Q: A glutamate on a strand, flanked by small and hydrophobic residues, marks the site on our target, the N-terminal domain of an ATP synthase F1 delta/epsilon subunit from Actinomycetaceae.

The target sequence is: MLDVNVVSRTESIWSGTASLVAAPSIDGEIGILPGRQPLLAAMARGTVRVKNGDSLVKEVKVLRGLISVDSDMVTILIDELDKN

The starting binder, a nanobody, is: EVQLQASGGGFVQPGGSLRLSCAASGYTLSRYAVGWFRQAPGKEREFVSAIGSSGSGTTYYADSVKGRFTISRDNSKNTVYLQMNSLRAEDTATYYCAPLAAGIFSTSASSYLYWGQGTQVTVSS

Backbone model:
Amino acid sequence: MLDVNVVSRTESIWSGTASLVAAPSIDGEIGILPGRQPLLAAMARGTVRVKNGDSLVKEVKVLRGLISVDSDMVTILIDELDKN
Amino acid sequence: EVQLQASGGGFVQPGGSLRLSCAASGYTLSRYAVGWFRQAPGKEREFVSAIGSSGSGTTYYADSVKGRFTISRDNSKNTVYLQMNSLRAEDTATYYCAPLAAGIFSTSASSYLYWGQGTQVTVSS
């Protein structure tokens, strides 16, 4: 299981556990699963989806941000939310 | 380089089932996440499903196949399977499997360098 934190520059938006985090990239999605080596990557404009099994437990539209992964801890650091 | 071999394709009627196999030579497949992609004639390869490396068991499915396809792994046979049920004409394609780094995948086919031989699945009445 992944431990997930979704944060903006000013506040924590959501936290919880998940089996998968899908984050937007330039031409699709990248999916984070348990067991990933440390990773820091920029997100493209799109939707972050946090899933537990088949259930979508959190969805956030972002313009820009970073995804950080280490030891099954995933931080979605949102620089700018996509209000539309 | 890791080489994955997809097999098990064939001709089936709508509503039928097939099980595809993805096997590796030269590597222990349990160290890798594995993804299935498919390509119909005249279309780009599209993501079908992924399974995490051994121990995680996490699976992910494209919306178009969710509920009908099941990805699984049998590490004693060094093999990943894609069980396809309730097949439809639009599932007709060449199916490929690809190795993924542990704990990550991309739904973009352009992110992958290696495509082994695919296996043809044809669904027609």

How do the two meet?

A: Every structure and outcome here comes from computation, not measurement. With each chain numbered sequentially, the binder's CDR3 runs along target residues 27 to 36, including that glutamate, E29. Its G103, F105 and T107 form backbone hydrogen bonds with the target's L33, G31 and E29, while CDR2 and framework residue Y60 lie near the target's L20.

Q: If we swap in F105L and S110H, does the binder hold the target differently?

A: Yes, it is predicted to hold far less well, so both are dropped. In CDR3, F105 packs against the target's L20, G31 and L33, and S110 hydrogen-bonds to the target's D27. The variant has no reliable pose. Leucine may cover that hydrophobic patch poorly, but either mutation could be responsible.

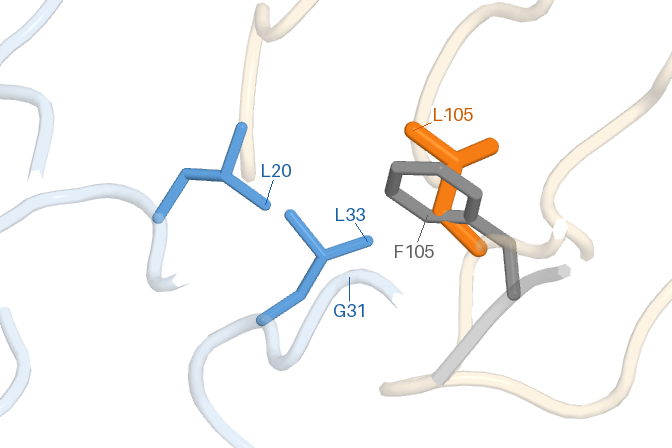
F105L beside target L20, G31 and L33, with the old side chain gray, the new one orange and target residues blue. Only one of the repeated predictions is pictured each time, with dashes for its possible hydrogen bonds; the text goes by what most predictions agree on, which may be fewer bonds.

Q: Does combining A102G, I104M, S106D and S110P in CDR3 make a better binder?

A: No, a far poorer one in the prediction. Originally I104 rests on the target's I32 and R36, A102 grazes its G35 and R36, and S106 grazes its E29. No dependable placement emerges for the variant. Aspartate might repel E29, and proline cannot make serine's hydrogen bond to target D27, but neither effect is isolated.

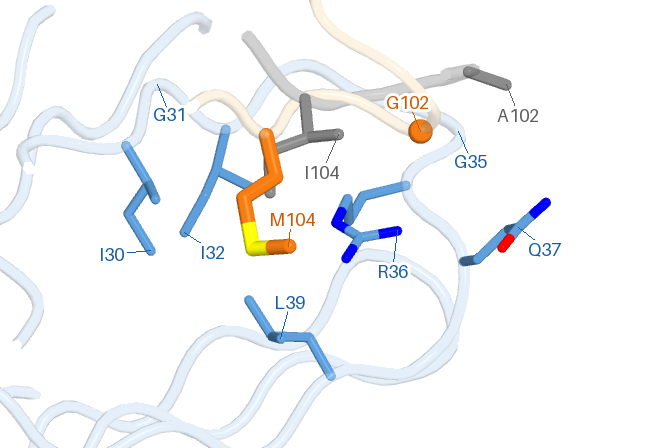
I104M and A102G near target I32, G35 and R36.

Q: True or false: F105H alone changes binding very little.

A: False; predicted binding deteriorates sharply, and the pose becomes uncertain. Histidine keeps a ring at this CDR3 position, but a smaller, more polar one, which probably suits the target's L20 and L33 less well.

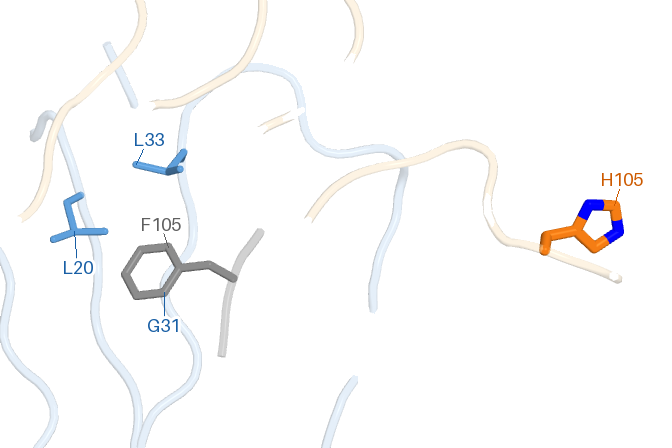
F105H, overlaid on the earlier pose, with target L20, G31 and L33.

Q: Do S56D and T58S in CDR2, with A102L and G103D in CDR3, alter the hold?

A: Yes, the modelled hold is much weaker, so the starting design stays. There, S56 brushes the target's P34, T58 packs on its S19 and L33, and A102 and G103 lie along its loop from L33 to R36. The variant cannot be placed with confidence. Added charge or bulk may disturb that fit, though the cause is unresolved.

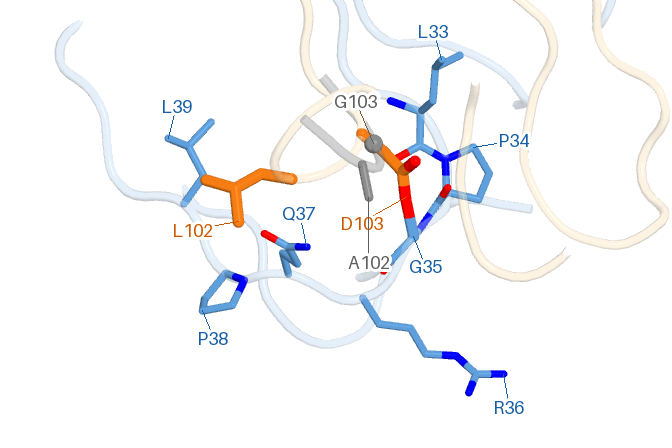
G103D and A102L along target L33 to L39.

Q: Is the version with T58S, A101G, G103Q and S108Q a better binder?

A: Yes, it is predicted to be, and it becomes the best design so far. S58 hydrogen-bonds to the target's S19, including its backbone, and packs on S19 and L20. In CDR3, Q103 keeps the backbone bond to target L33 and adds packing on G35 and Q37. Q108 trades serine's bond to target D27 for packing on G28, and G101 loses alanine's faint contact with target R36.

Elsewhere, binder T59 gains hydrogen bonds to the target's K51 and D54, and binder Y60 to its R49, while I104 leaves its I32 and R36. The richer polar network may help, but no single mutation can take the credit.

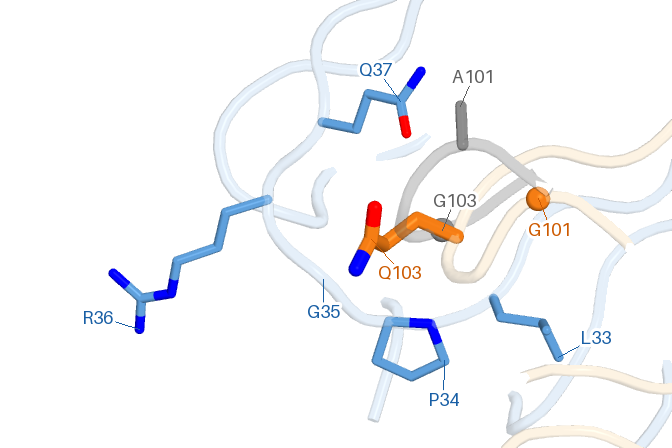
G103Q and A101G beside target L33, G35, R36 and Q37.

Q: True or false: against the best design so far, T107I makes little difference.

A: False; computed binding falls steeply, with no credible pose. T107 in CDR3 hydrogen-bonds to both the backbone and side chain of the target's E29. Isoleucine is similarly branched but has no hydroxyl, so it probably leaves that polar spot unsatisfied.

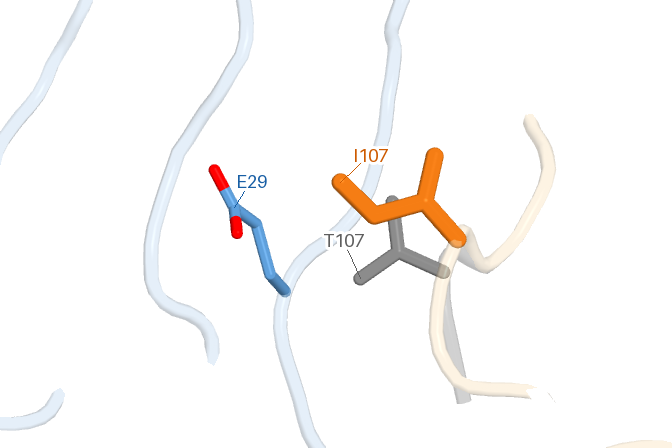
T107I next to target E29.

Q: With T59H and I104Y, does the grip change?

A: Yes, it is predicted to loosen, so neither is kept. H59 in CDR2 preserves the bonds to the target's K51 and D54. In CDR3, I104 packs on target Q37 and L39, whereas tyrosine lies on I30, I32 and R36. Binder S58 loses its packing on target S19, and T107 a hydrogen bond to target E29. The larger side chains may nudge the binder out of position.

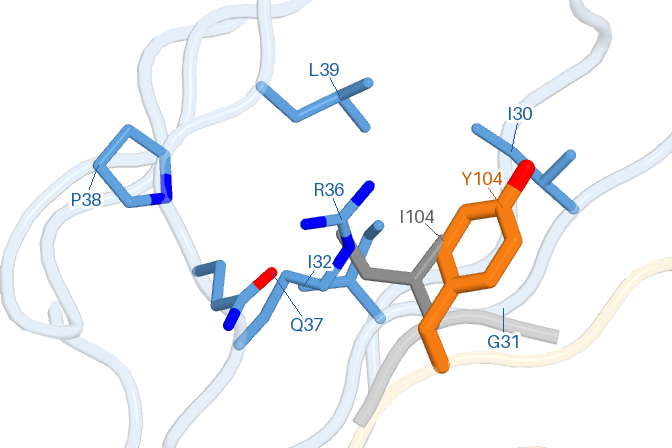
I104Y among target I30, I32, R36, Q37 and L39.

Q: Does F105Y give a better binder than the best design so far?

A: No, it is expected to be much poorer, and its placement is unreliable. Tyrosine adds only a hydroxyl to the ring lying on the target's L20, G31 and L33. Together with the histidine result, this suggests a snug patch that tolerates polar groups badly.

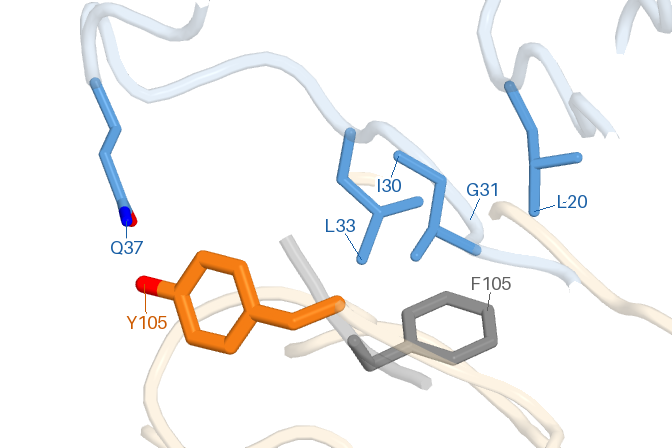
F105Y, overlaid on the earlier pose, with target L20, G31 and L33.

Q: True or false: Q103L leaves binding much as it is.

A: False; modelled binding gets far worse. Q103 bonds through its backbone to the target's L33 and lies against G35 and Q37, while the variant has no trustworthy pose. Branched, nonpolar leucine may fit this loop less well than flexible glutamine.

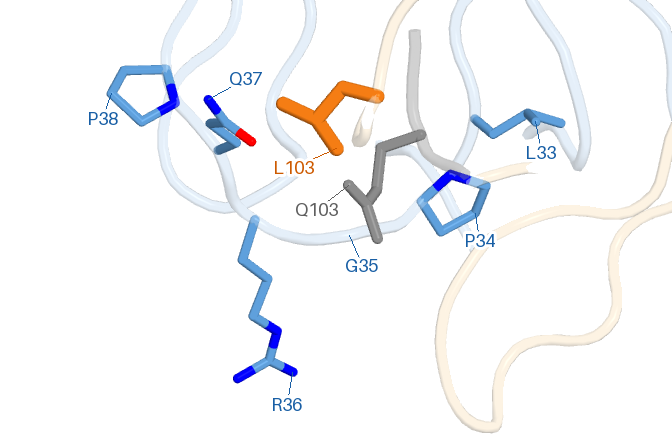
Q103L beside target L33, G35 and Q37.

Q: If we introduce L113P, is the hold any different?

A: Yes, the predicted hold improves, making this the best design so far. Neither residue at this CDR3 position touches the target steadily. However, binder Q103 shifts from target Q37 to R36, and I104 moves from target Q37 and L39 back to I32 and R36. Proline restricts the backbone, so it may act by shaping the loop.

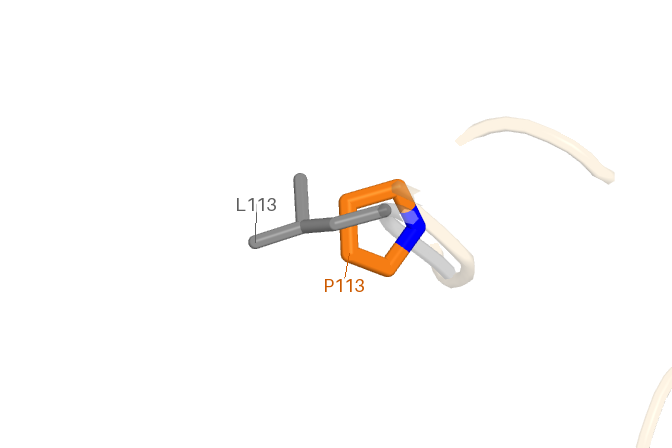
L113P, with no target residue close enough to be drawn.

Q: Do T59A and I104M together make a better binder?

A: No, the two designs are predicted to be on par, and the mutations are not kept. A59 retains the backbone bond to the target's K51 but loses the bond to D54. M104 covers target I32 and R36 as isoleucine does. Binder S58 also loses its packing on target S19 and its bond to that residue's backbone. These contacts seem dispensable here, unless opposing effects cancel.

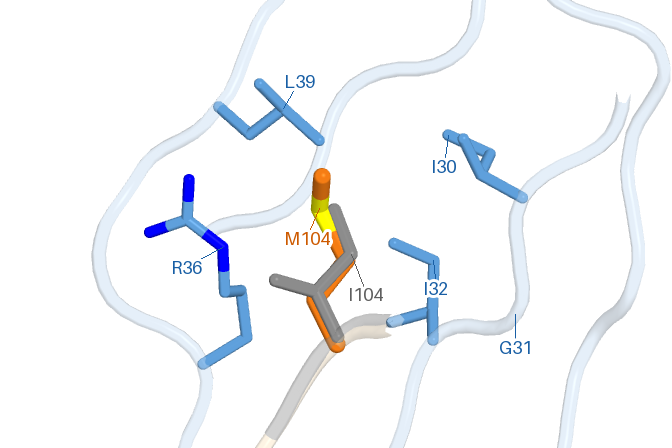
I104M near target I32 and R36.

Q: True or false: S58H has little effect on binding.

A: False; predicted binding drops heavily, leaving no convincing pose. The small CDR2 serine tucks against the target's S19 and L20 and hydrogen-bonds to S19. A histidine ring is probably too bulky for that space.

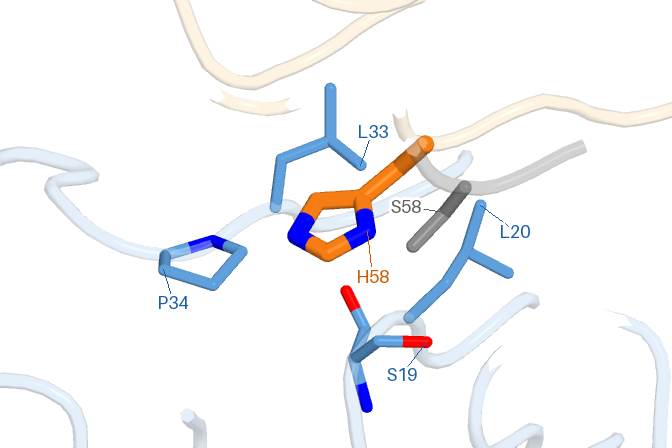
S58H near target S19, L20 and L33.

Q: Now that P113 is present, does Q103L change the hold?

A: Yes, the computed hold weakens, though less drastically than before, so glutamine stays. Leucine keeps the backbone bond to the target's L33 but packs on G35 and Q37 instead of G35 and R36. Binder I104 slips from target I32 and R36 to Q37 and L39. That reverses the shift seen with L113P, hinting that the arrangement against R36 is preferable.

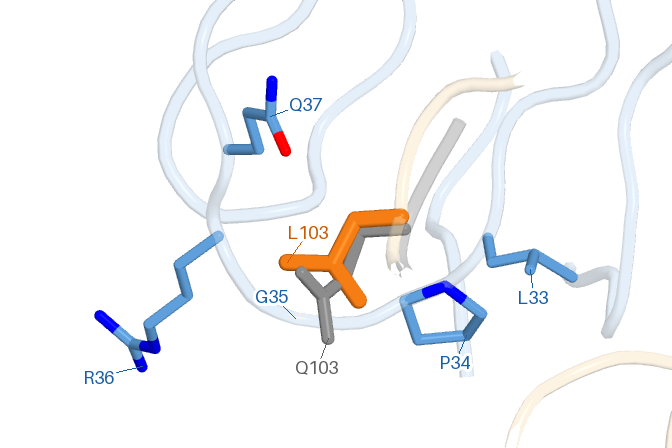
Q103L near target G35, R36 and Q37.

Q: Is a variant carrying G52R, A102M, Q103L and S106G the better binder?

A: No, the prediction is far poorer, with no settled pose. Before the change, G52 in CDR2 and A102 in CDR3 just reach the target's L33, Q103 lies on its G35 and R36, and S106 skims its E29 and I30. Q103L is already unfavorable alone. Long side chains near L33 may add crowding, and glycine may loosen the loop.

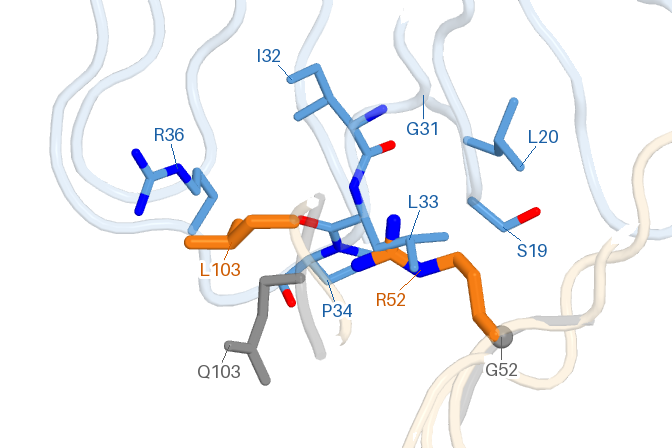
Q103L and G52R, overlaid on the earlier pose, near target L20, L33 and R36.

Q: True or false: I104L changes binding very little.

A: True, according to the prediction, so isoleucine stays. Leucine keeps contact with the target's R36 and exchanges I32 for I30 and L39. This largely hydrophobic surface appears to accept several aliphatic shapes.

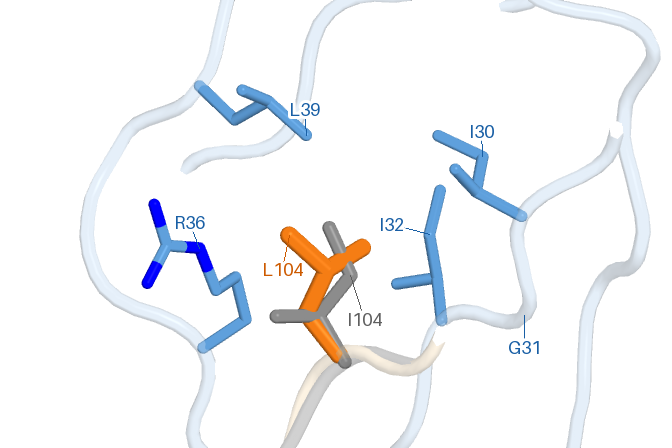
I104L among target I30, I32, R36 and L39.

Q: Do T107S and Q108G alter how the binder holds on?

A: Yes, it is expected to hold far more weakly, and the pose is in doubt. T107 bonds to and packs on the target's E29, and Q108 rests on its G28. Serine keeps the hydroxyl but lacks the methyl, and glycine has no side chain. Lost packing or added CDR3 flexibility could explain it, with the blame undivided between the two.

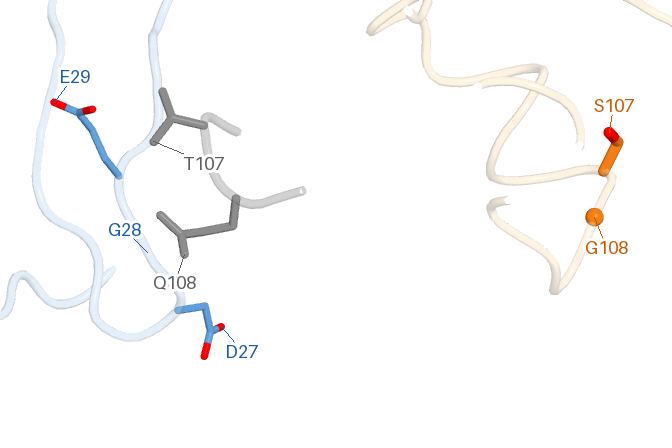
T107S and Q108G, overlaid on the earlier pose, with target D27, G28 and E29.

Q: Do the binder mutations A33S and L100A make a better binder?

A: Yes, predicted binding improves, and both are kept. Position 33 in CDR1 only grazes the target's L33 before and after, and position 100 in CDR3 makes no steady target contact. Binder Y60 gains packing on target R49, and Q103 on target L33, while F105 loses L33 and S58 loses its packing on target S19. Binder K66 also no longer sits close to the like-charged target R49. The effect seems indirect, and the contacts do not clearly explain it.

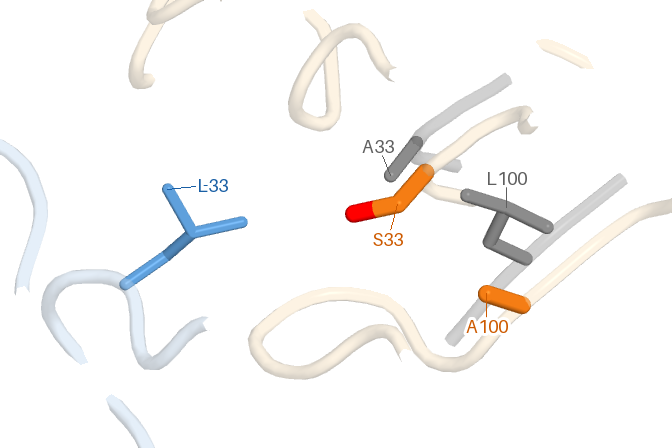
Binder mutations A33S and L100A, with target L33.

Q: Which design is best overall?

A: The one carrying A33S, T58S, L100A, A101G, G103Q, S108Q and L113P. It has a confidently modelled interface and is predicted to bind far better than the start.

Its sequence is: EVQLQASGGGFVQPGGSLRLSCAASGYTLSRYSVGWFRQAPGKEREFVSAIGSSGSGSTYYADSVKGRFTISRDNSKNTVYLQMNSLRAEDTATYYCAPAGAQIFSTQASSYPYWGQGTQVTVSS

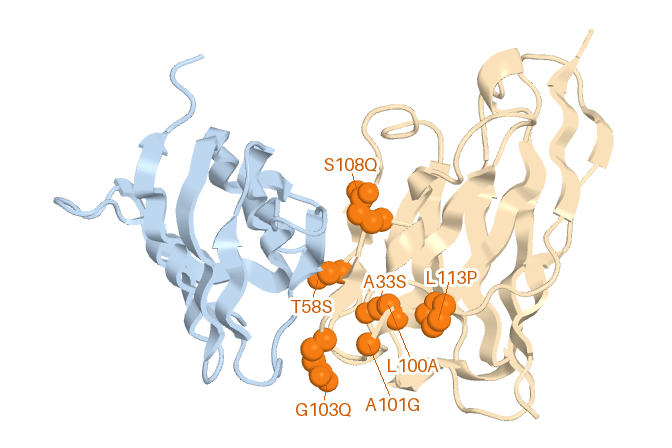
The whole final complex, with the target pale blue, the binder pale orange and side chains that differ from the start as orange spheres.

Q: What does this target want from a binder?

A: The predictions favor a CDR3 that pairs its backbone with the target's E29, G31 and L33. Along that loop they favor phenylalanine at 105 against target L20 and G31, threonine at 107 to bond with target E29, and glutamine over leucine at 103. Binder position 104 takes a medium-sized hydrophobic side chain near target R36, with isoleucine and leucine equally suitable and probably methionine too.

Outside CDR3, the favored design has a small hydroxyl side chain at 58 against target S19, Y60 packing on target L20 and bonding to E29 and R49, and D63 in a salt bridge with target R49. Positions away from the interface matter too, as proline at binder 113 shows. The predictions argue against polar rings at 105, isoleucine at 107 and a bulky residue at 58.